# Refining a nanobody against a bacterial ABM domain

The target is a bacterial ABM domain-containing protein: MFVVLYRWSLIHGAEESFVSAWQEVTKYFLDNFDSLGSRLHKGDDGIWYAYAQWKSAEQRNFAAENSPDLEDVFKQMRNATKERYSEIVLDIHSDLLKRGNLD

The starting binder is a nanobody: QVQLVESGGGLVQAGGSLRLSCAASGRTNDLFRMGWFRQAPGKERESVAAINIFFGIKHYADSVKGRFTISRDNSKNTVYLQMNSLKPEDTAVYYCAANDRYRPLTAESVNYWGQGTQVTVSS

Predicted complex (target, then binder):
């Protein structure tokens, strides 16, 4: 299991553009590269966080490096981003989340 | 429209360490990969390390794996190469490189080169 937390601050007013591109990237990875999914969050600190899961780091790296079709979508995300912070790799130490009710 | 400026080269004894820096300026939002190449006299320029600056994914040549570490300071548009356990065969001109297309960083895909900084490792 590979778990990663991505973090961004966004350009004011560019939030919808960012979310749209993030959704397109995330769906592309789900549909084409067996991503285990991701959730995007707006933190109360104004920072945006995406929690993402993959079977392995190698699978995430392969998907990321073999997605040239997403170039324009990545540009859209970048153009909406004020700053992208370093990723944080997480190790699941305990999992007590309830499943199936993420509405 | 992107400028790359290297620093941190020099003369060092075998087993020593150096840290190279590459500062990017201009239209840096267009960049997808940054990295380091090196060229020793009489040899072809070879890839040393690269970072996918969008995802932070790092790649290393087999000859430097475990000894060199690439990293990036996103707030400064700066990429670093920490070179540990240096050997005489690491002696080369080191070039910062970047591309603005979403593809692996190879000599053919580089759009922007730095001027190079000399690293000399003596025995």
């Amino acid at each position: 299991m590979f778990v990663v937390l991505y973090r961004w601050s966004l350009i004011h007013g560019a939030e919808e553009s960012f979310v749209s591109a993030w959704q397109e990237v995330t769906k592309y990875f789900l549909d084409n590269f067996d991503s285990l999914g991701s959730r995007l969050h707006k933190g109360d600190d104004g920072i945006w966080y995406a929690y993402a899961q993959w079977k392995s780091a190698e699978q995430r790296n392969f998907a990321a490096e073999n997605s040239p079709d997403l170039e324009d979508v990545f540009k859209q995300m970048r153009n909406a981003t004020k700053e992208r912070y370093s990723e944080i790799v997480l190790d699941i130490h305990s999992d007590l989340l309830k499943r199936g009710n993420l509405d | 429209q992107v400028q790359l400026v290297e620093s941190g080269g020099g003369l060092v004894q075998a087993g020593g360490s150096l840290r190279l820096s590459c500062a990017a300026s201009g239209r840096t939002n267009d960049l997808f990969r940054m990295g380091w190449f090196r060229q020793a006299p009489g040899k072809e320029r070879e890839s040393v390390a690269a970072i996918n600056i969008f995802f932070g994914i790092k790649h290393y040549a087999d000859s430097v794996k475990g000894r060199f570490t690439i990293s990036r300071d996103n707030s400064k548009n700066t990429v670093y190469l920490q070179m540990n356990s240096l050997k005489p065969e690491d002696t080369a001109v080191y070039y910062c490189a970047a591309n603005d297309r979403y593809r692996p960083l190879t000599a053919e895909s580089v759009n922007y080169w730095g001027q190079g900084t000399q690293v000399t490792v003596s025995s």

Structures and outcomes here are model predictions, so experiments might tell a different story. Residues are numbered sequentially along each chain, without an antibody numbering scheme.

The nanobody sits against a mostly helical face. Its F32 (CDR1), F54 and F55 (CDR2) and Y102 (CDR3) surround target F74. Binder R33, N52 and H59 converge on target E65, binder R101 pairs with target E71, and CDR1 reaches target R78. Each step applies swaps to the working design, the best one so far.

## 1. H59Y and Y102L

The H59Y, Y102L variant is predicted to engage the target less strongly than the working design. Tyrosine at 59 loses histidine's hydrogen bond and packing with target E65. Leucine at 102 still lies against target F74 but has no hydroxyl for the backbone of target A64. Either loss may matter, and the working design stays.

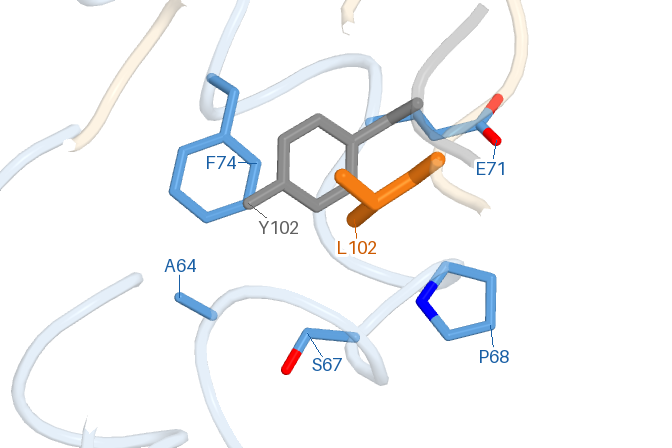
Y102L beside target A64, E71 and F74, with the old side chain gray, the new one orange and target residues blue. These views use one predicted model apiece and draw its polar contacts as dashes; the text follows the consensus of the predictions, so the two can differ.

## 2. N29V and I53R

After N29V and I53R, the binder likely binds far more loosely, and the model cannot place it reliably. N29 rests on target R78, while I53 (CDR2) grazes target R78 and R84. Another arginine there could plausibly be repelled.

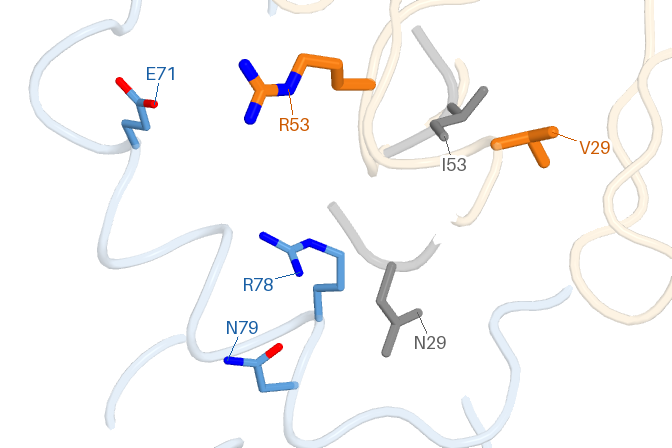
I53R and N29V with target E71, R78 and N79.

## 3. R33Y and F54R

For the binder carrying R33Y and F54R, predicted association is strongly disfavored, with no dependable pose. Tyrosine cannot replace R33's salt bridge to target E65, and arginine brings charge where F54 meets the nonpolar target F74 and M77.

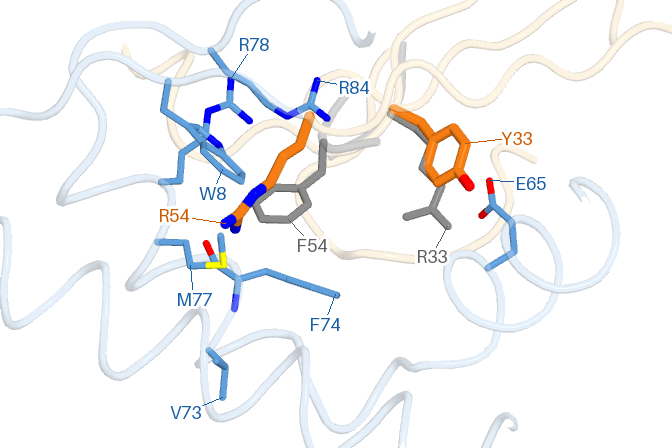
F54R and R33Y, laid onto the earlier design's pose, with target E65, F74, M77 and R84.

## 4. L31Q and F32D

If the binder is given L31Q and F32D, it will likely bind much worse, and its placement becomes uncertain. L31 (CDR1) bonds to target R78 through its backbone, which glutamine could also do. The stronger suspect is aspartate, which removes a ring from target F74 and K75 and puts negative charge near target E71.

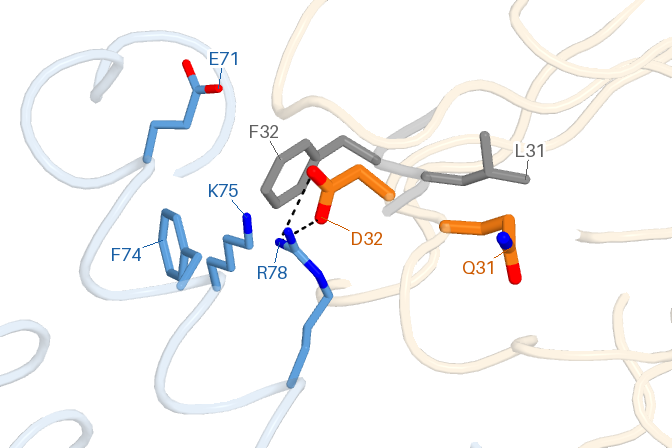
F32D and L31Q with target E71, F74, K75 and R78.

## 5. F54L and Y102K

If you make F54L and Y102K, predicted binding drops sharply and no trustworthy pose emerges. Both original rings touch target F74. Leucine stays hydrophobic, whereas lysine trades a broad surface for a flexible, charged chain.

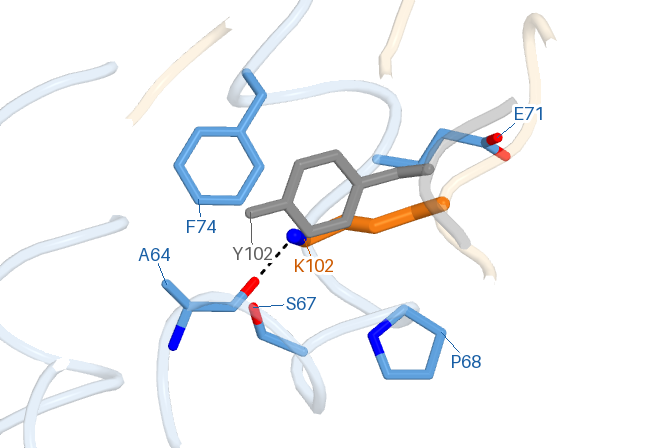
Y102K with target A64, S67, E71 and F74.

## 6. R101Y and Y102H

The R101Y, Y102H variant is predicted to engage the target far less strongly. Histidine keeps the hydrogen bond to target A64 and adds one to target S67. Tyrosine at 101, however, only brushes target E71, so the lost salt bridge may contribute.

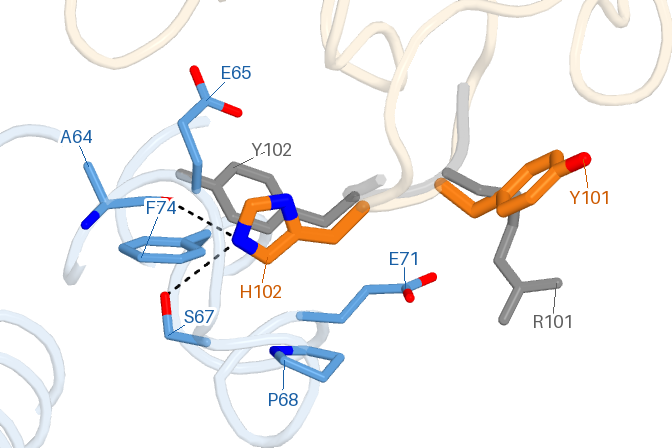
Y102H and R101Y with target A64, S67, E71 and F74.

## 7. I53G and Y102H

After I53G and Y102H, the binder likely binds much more loosely, without a reliable pose. I53 has little target contact to lose, but glycine may loosen CDR2 while histidine shrinks the ring against target F74.

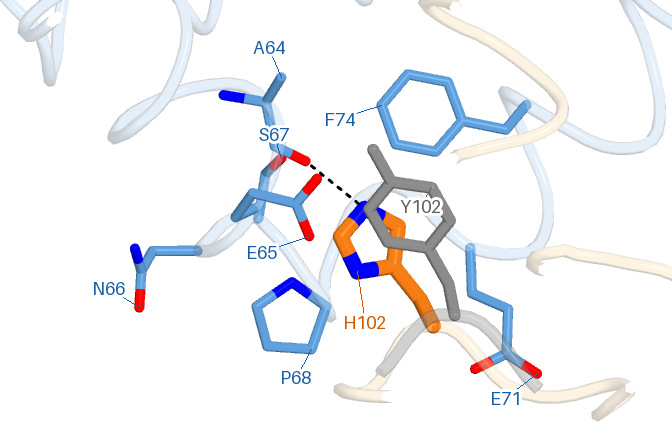
Y102H with target A64, S67, E71 and F74.

## 8. R101G and Y102V

With R101G and Y102V, predicted association is heavily disfavored and the docking is uncertain. Glycine removes the charge partner of target E71, and valine is probably too short to span target A64 and F74 as tyrosine does.

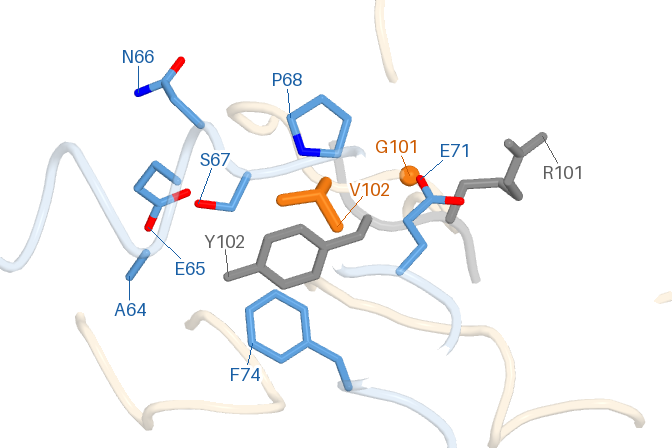
Y102V and R101G with target A64, E71 and F74.

## 9. F32S and Y102N

Given F32S and Y102N, the binder will likely bind far worse, and the model finds no convincing placement. Both original rings cover target E71 and F74, a surface that small polar side chains presumably leave exposed. The starting sequence remains the working design.

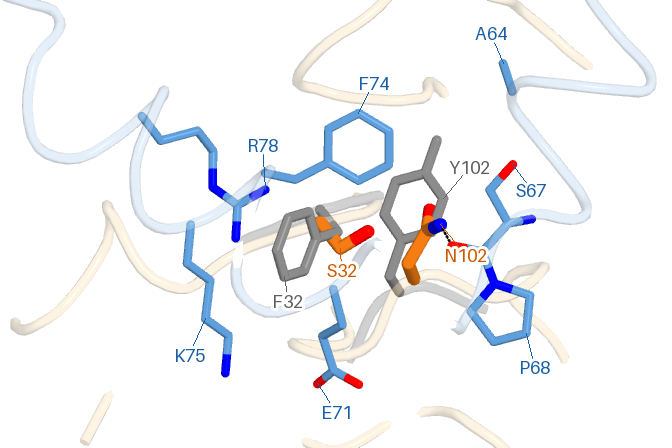
Y102N and F32S with target A64, E71, F74 and K75.

## 10. F54L and D100E

If you make F54L and D100E, predicted binding goes up. Leucine gives up target M77 but keeps the packing on target F74 and the backbone hydrogen bond to target R84. Glutamate at 100 (CDR3) only skims target E71 and K75. Binder F55 gains contact with target R60, while binder H59 loses its hydrogen bond and R101 its packing.

These mixed changes do not explain the gain, and neither swap can claim it alone. Leucine's presence here does point to Y102K as the likelier problem in step 5. Both swaps join the working design.

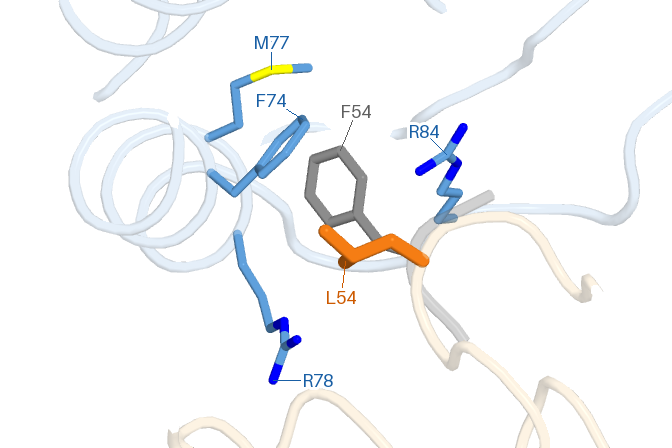
F54L with target F74, M77, R78 and R84.

## 11. N52T and R103S

The N52T, R103S variant is predicted to engage the target much less strongly than the updated working design. The shorter threonine loses N52's hydrogen bond to target E65, and binder H59 stops resting there too. R103 (CDR3) only grazes target P68, so the weakened grip on E65 seems the likelier cause.

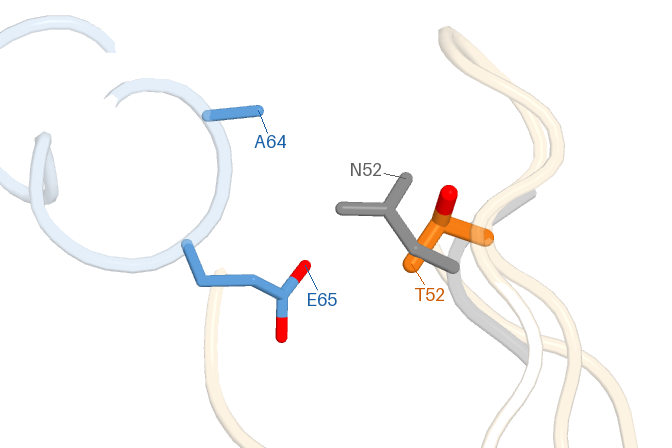
N52T with target A64 and E65.

## 12. R33M and F55S

After R33M and F55S, the binder likely binds far more loosely and has no settled pose. Methionine lacks the charge to pair with target E65. Serine cannot fill the space F55 occupies among target F29, R60, A64 and F74.

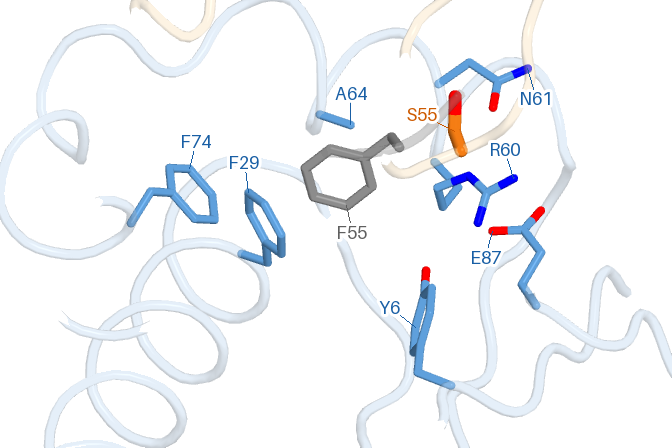
F55S with target F29, R60, A64 and F74.

## 13. N29L and R103V

For the binder carrying N29L and R103V, predicted association is about on par with the working design. Leucine sheds the packing on target R78 but retains the backbone hydrogen bond, and valine brushes target P68 as arginine does. Neither original side chain appears essential, though the swaps are not kept.

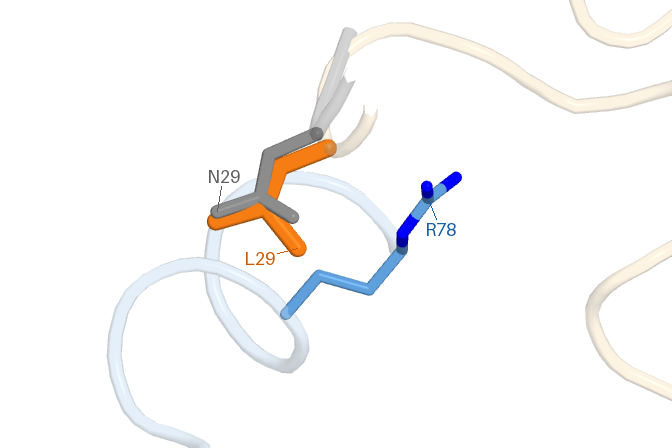
N29L with target R78.

## 14. N29R and Y102H

If the binder is given N29R and Y102H, it will likely bind much worse. Arginine adds hydrogen bonds to the backbone of target R78 and T81, and histidine adds one to target S67, although binder F32 loses touch with R78. Extra hydrogen bonds are no guarantee of a better prediction. Every Y102H variant so far fares badly, which casts suspicion on the smaller, more polar ring.

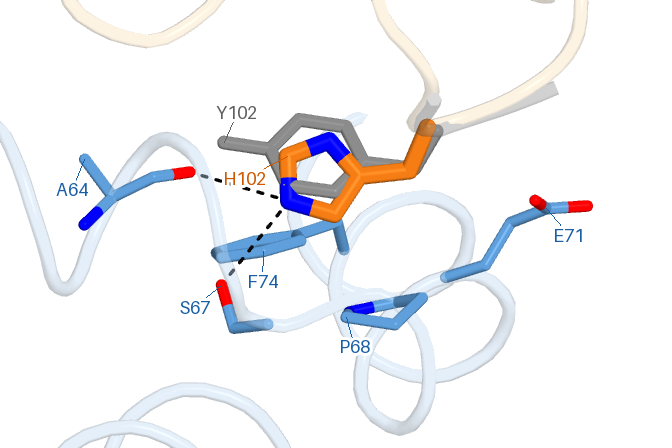
Y102H with target A64, S67, E71 and F74.

## 15. N99G and R103I

If you make N99G and R103I, predicted binding rises. Position 99 (CDR3) has no lasting target contact before or after, and isoleucine, like arginine, only grazes target P68. The contacts offer no explanation, though the pair might help CDR3 adopt its bound shape. Both swaps are carried forward.

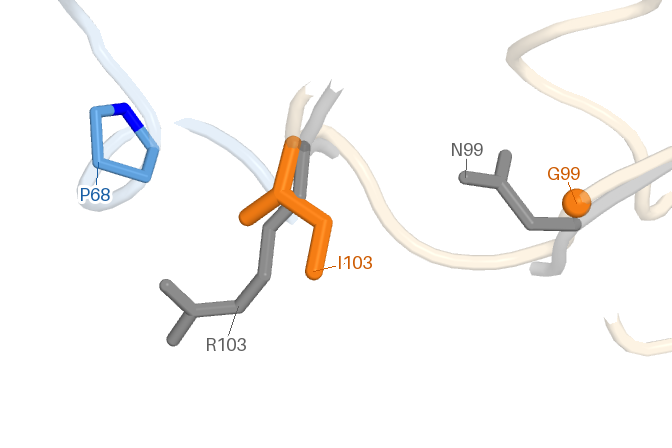
R103I and N99G with target P68.

## 16. R33N and L54F

The R33N, L54F variant is predicted to engage the target far less strongly than the new working design. Restoring phenylalanine recovers target M77, but the short, neutral asparagine loses the salt bridge to target E65. Binder N52 also lets go of E65, and a regained hydrogen bond from binder H59 apparently cannot compensate.

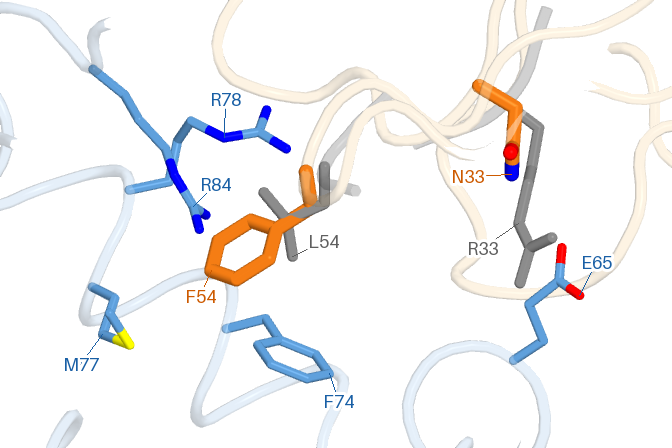
L54F and R33N with target E65, F74 and M77.

## 17. F32Y and Y102W

After F32Y and Y102W, the binder likely binds much more loosely. Tyrosine at 32 gains hydrogen bonds to target E71, K75 and R78 but stops packing against F74 and K75. Tryptophan keeps its hydrogen bonds yet no longer lies against target A64 and S67. Ring shape may matter as much as aromatic character.

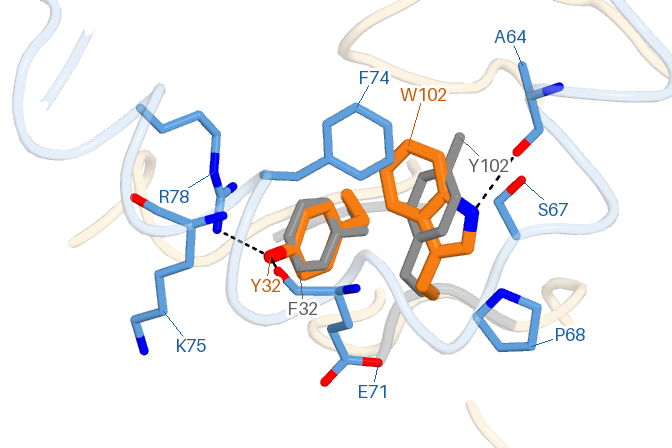
Y102W and F32Y with target A64, E71, F74, K75 and R78.

## 18. L31F and R101D

For the binder carrying L31F and R101D, predicted association is strongly disfavored. Phenylalanine loses the backbone hydrogen bond to target R78, and aspartate replaces the salt bridge to target E71 with a like charge that probably repels it. Binder D30 newly pairs with R78, without rescuing the variant.

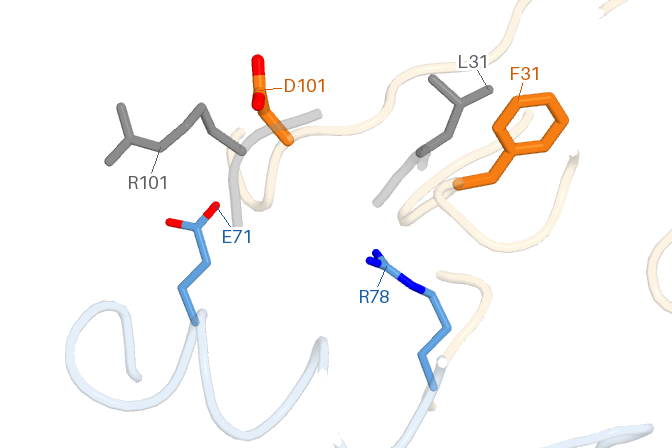
R101D and L31F with target E71 and R78.

## 19. D30W and N52D

Given D30W and N52D, the binder will likely bind far worse. Position 30 (CDR1) hardly meets target R78 either way. Aspartate at 52 lacks asparagine's donor group and carries the same charge as target E65. That contact disappears, along with binder R33's salt bridge and H59's packing, suggesting that the cluster works as a unit.

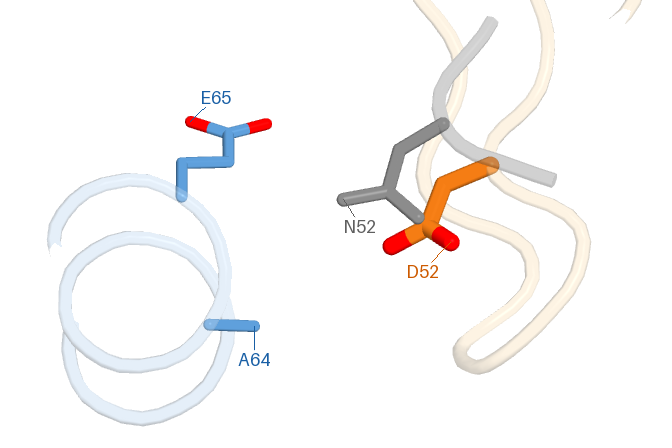
N52D with target A64 and E65.

## The resulting design

The best design comes from step 15 and carries F54L, N99G, D100E and R103I. It is predicted to bind far better than the start, with a confidently modelled interface.

Its sequence is: QVQLVESGGGLVQAGGSLRLSCAASGRTNDLFRMGWFRQAPGKERESVAAINILFGIKHYADSVKGRFTISRDNSKNTVYLQMNSLKPEDTAVYYCAAGERYIPLTAESVNYWGQGTQVTVSS

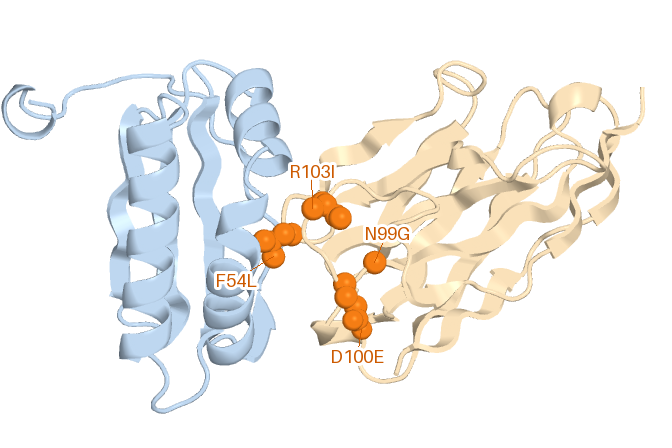
The final complex, with the target pale blue, the binder pale orange and side chains that differ from the start as orange spheres.

## What this target wants

Because the swaps come in pairs, preferences at single positions are inferences. The predictions favor a hydrophobic cover over target F74, made of binder F32, L54, F55 and Y102. Leucine suffices at 54, while tyrosine at 102 combines broad packing with a hydrogen bond to the backbone of target A64.

They also favor complementary partners for the target's glutamates: binder R33 and the neutral donor N52 for E65, with H59 alongside, and binder R101 for E71. Backbone hydrogen bonds from binder positions 29, 31 and 54 hold target R78 and R84.

The predictions argue against acidic side chains at binder positions 32, 52 and 101, removing the arginine at 33 or 101, and small polar or charged residues in the hydrophobic cover. The most promising room for change lies at the edge of CDR3, at positions 99, 100 and 103, where swaps can leave the central contacts in place.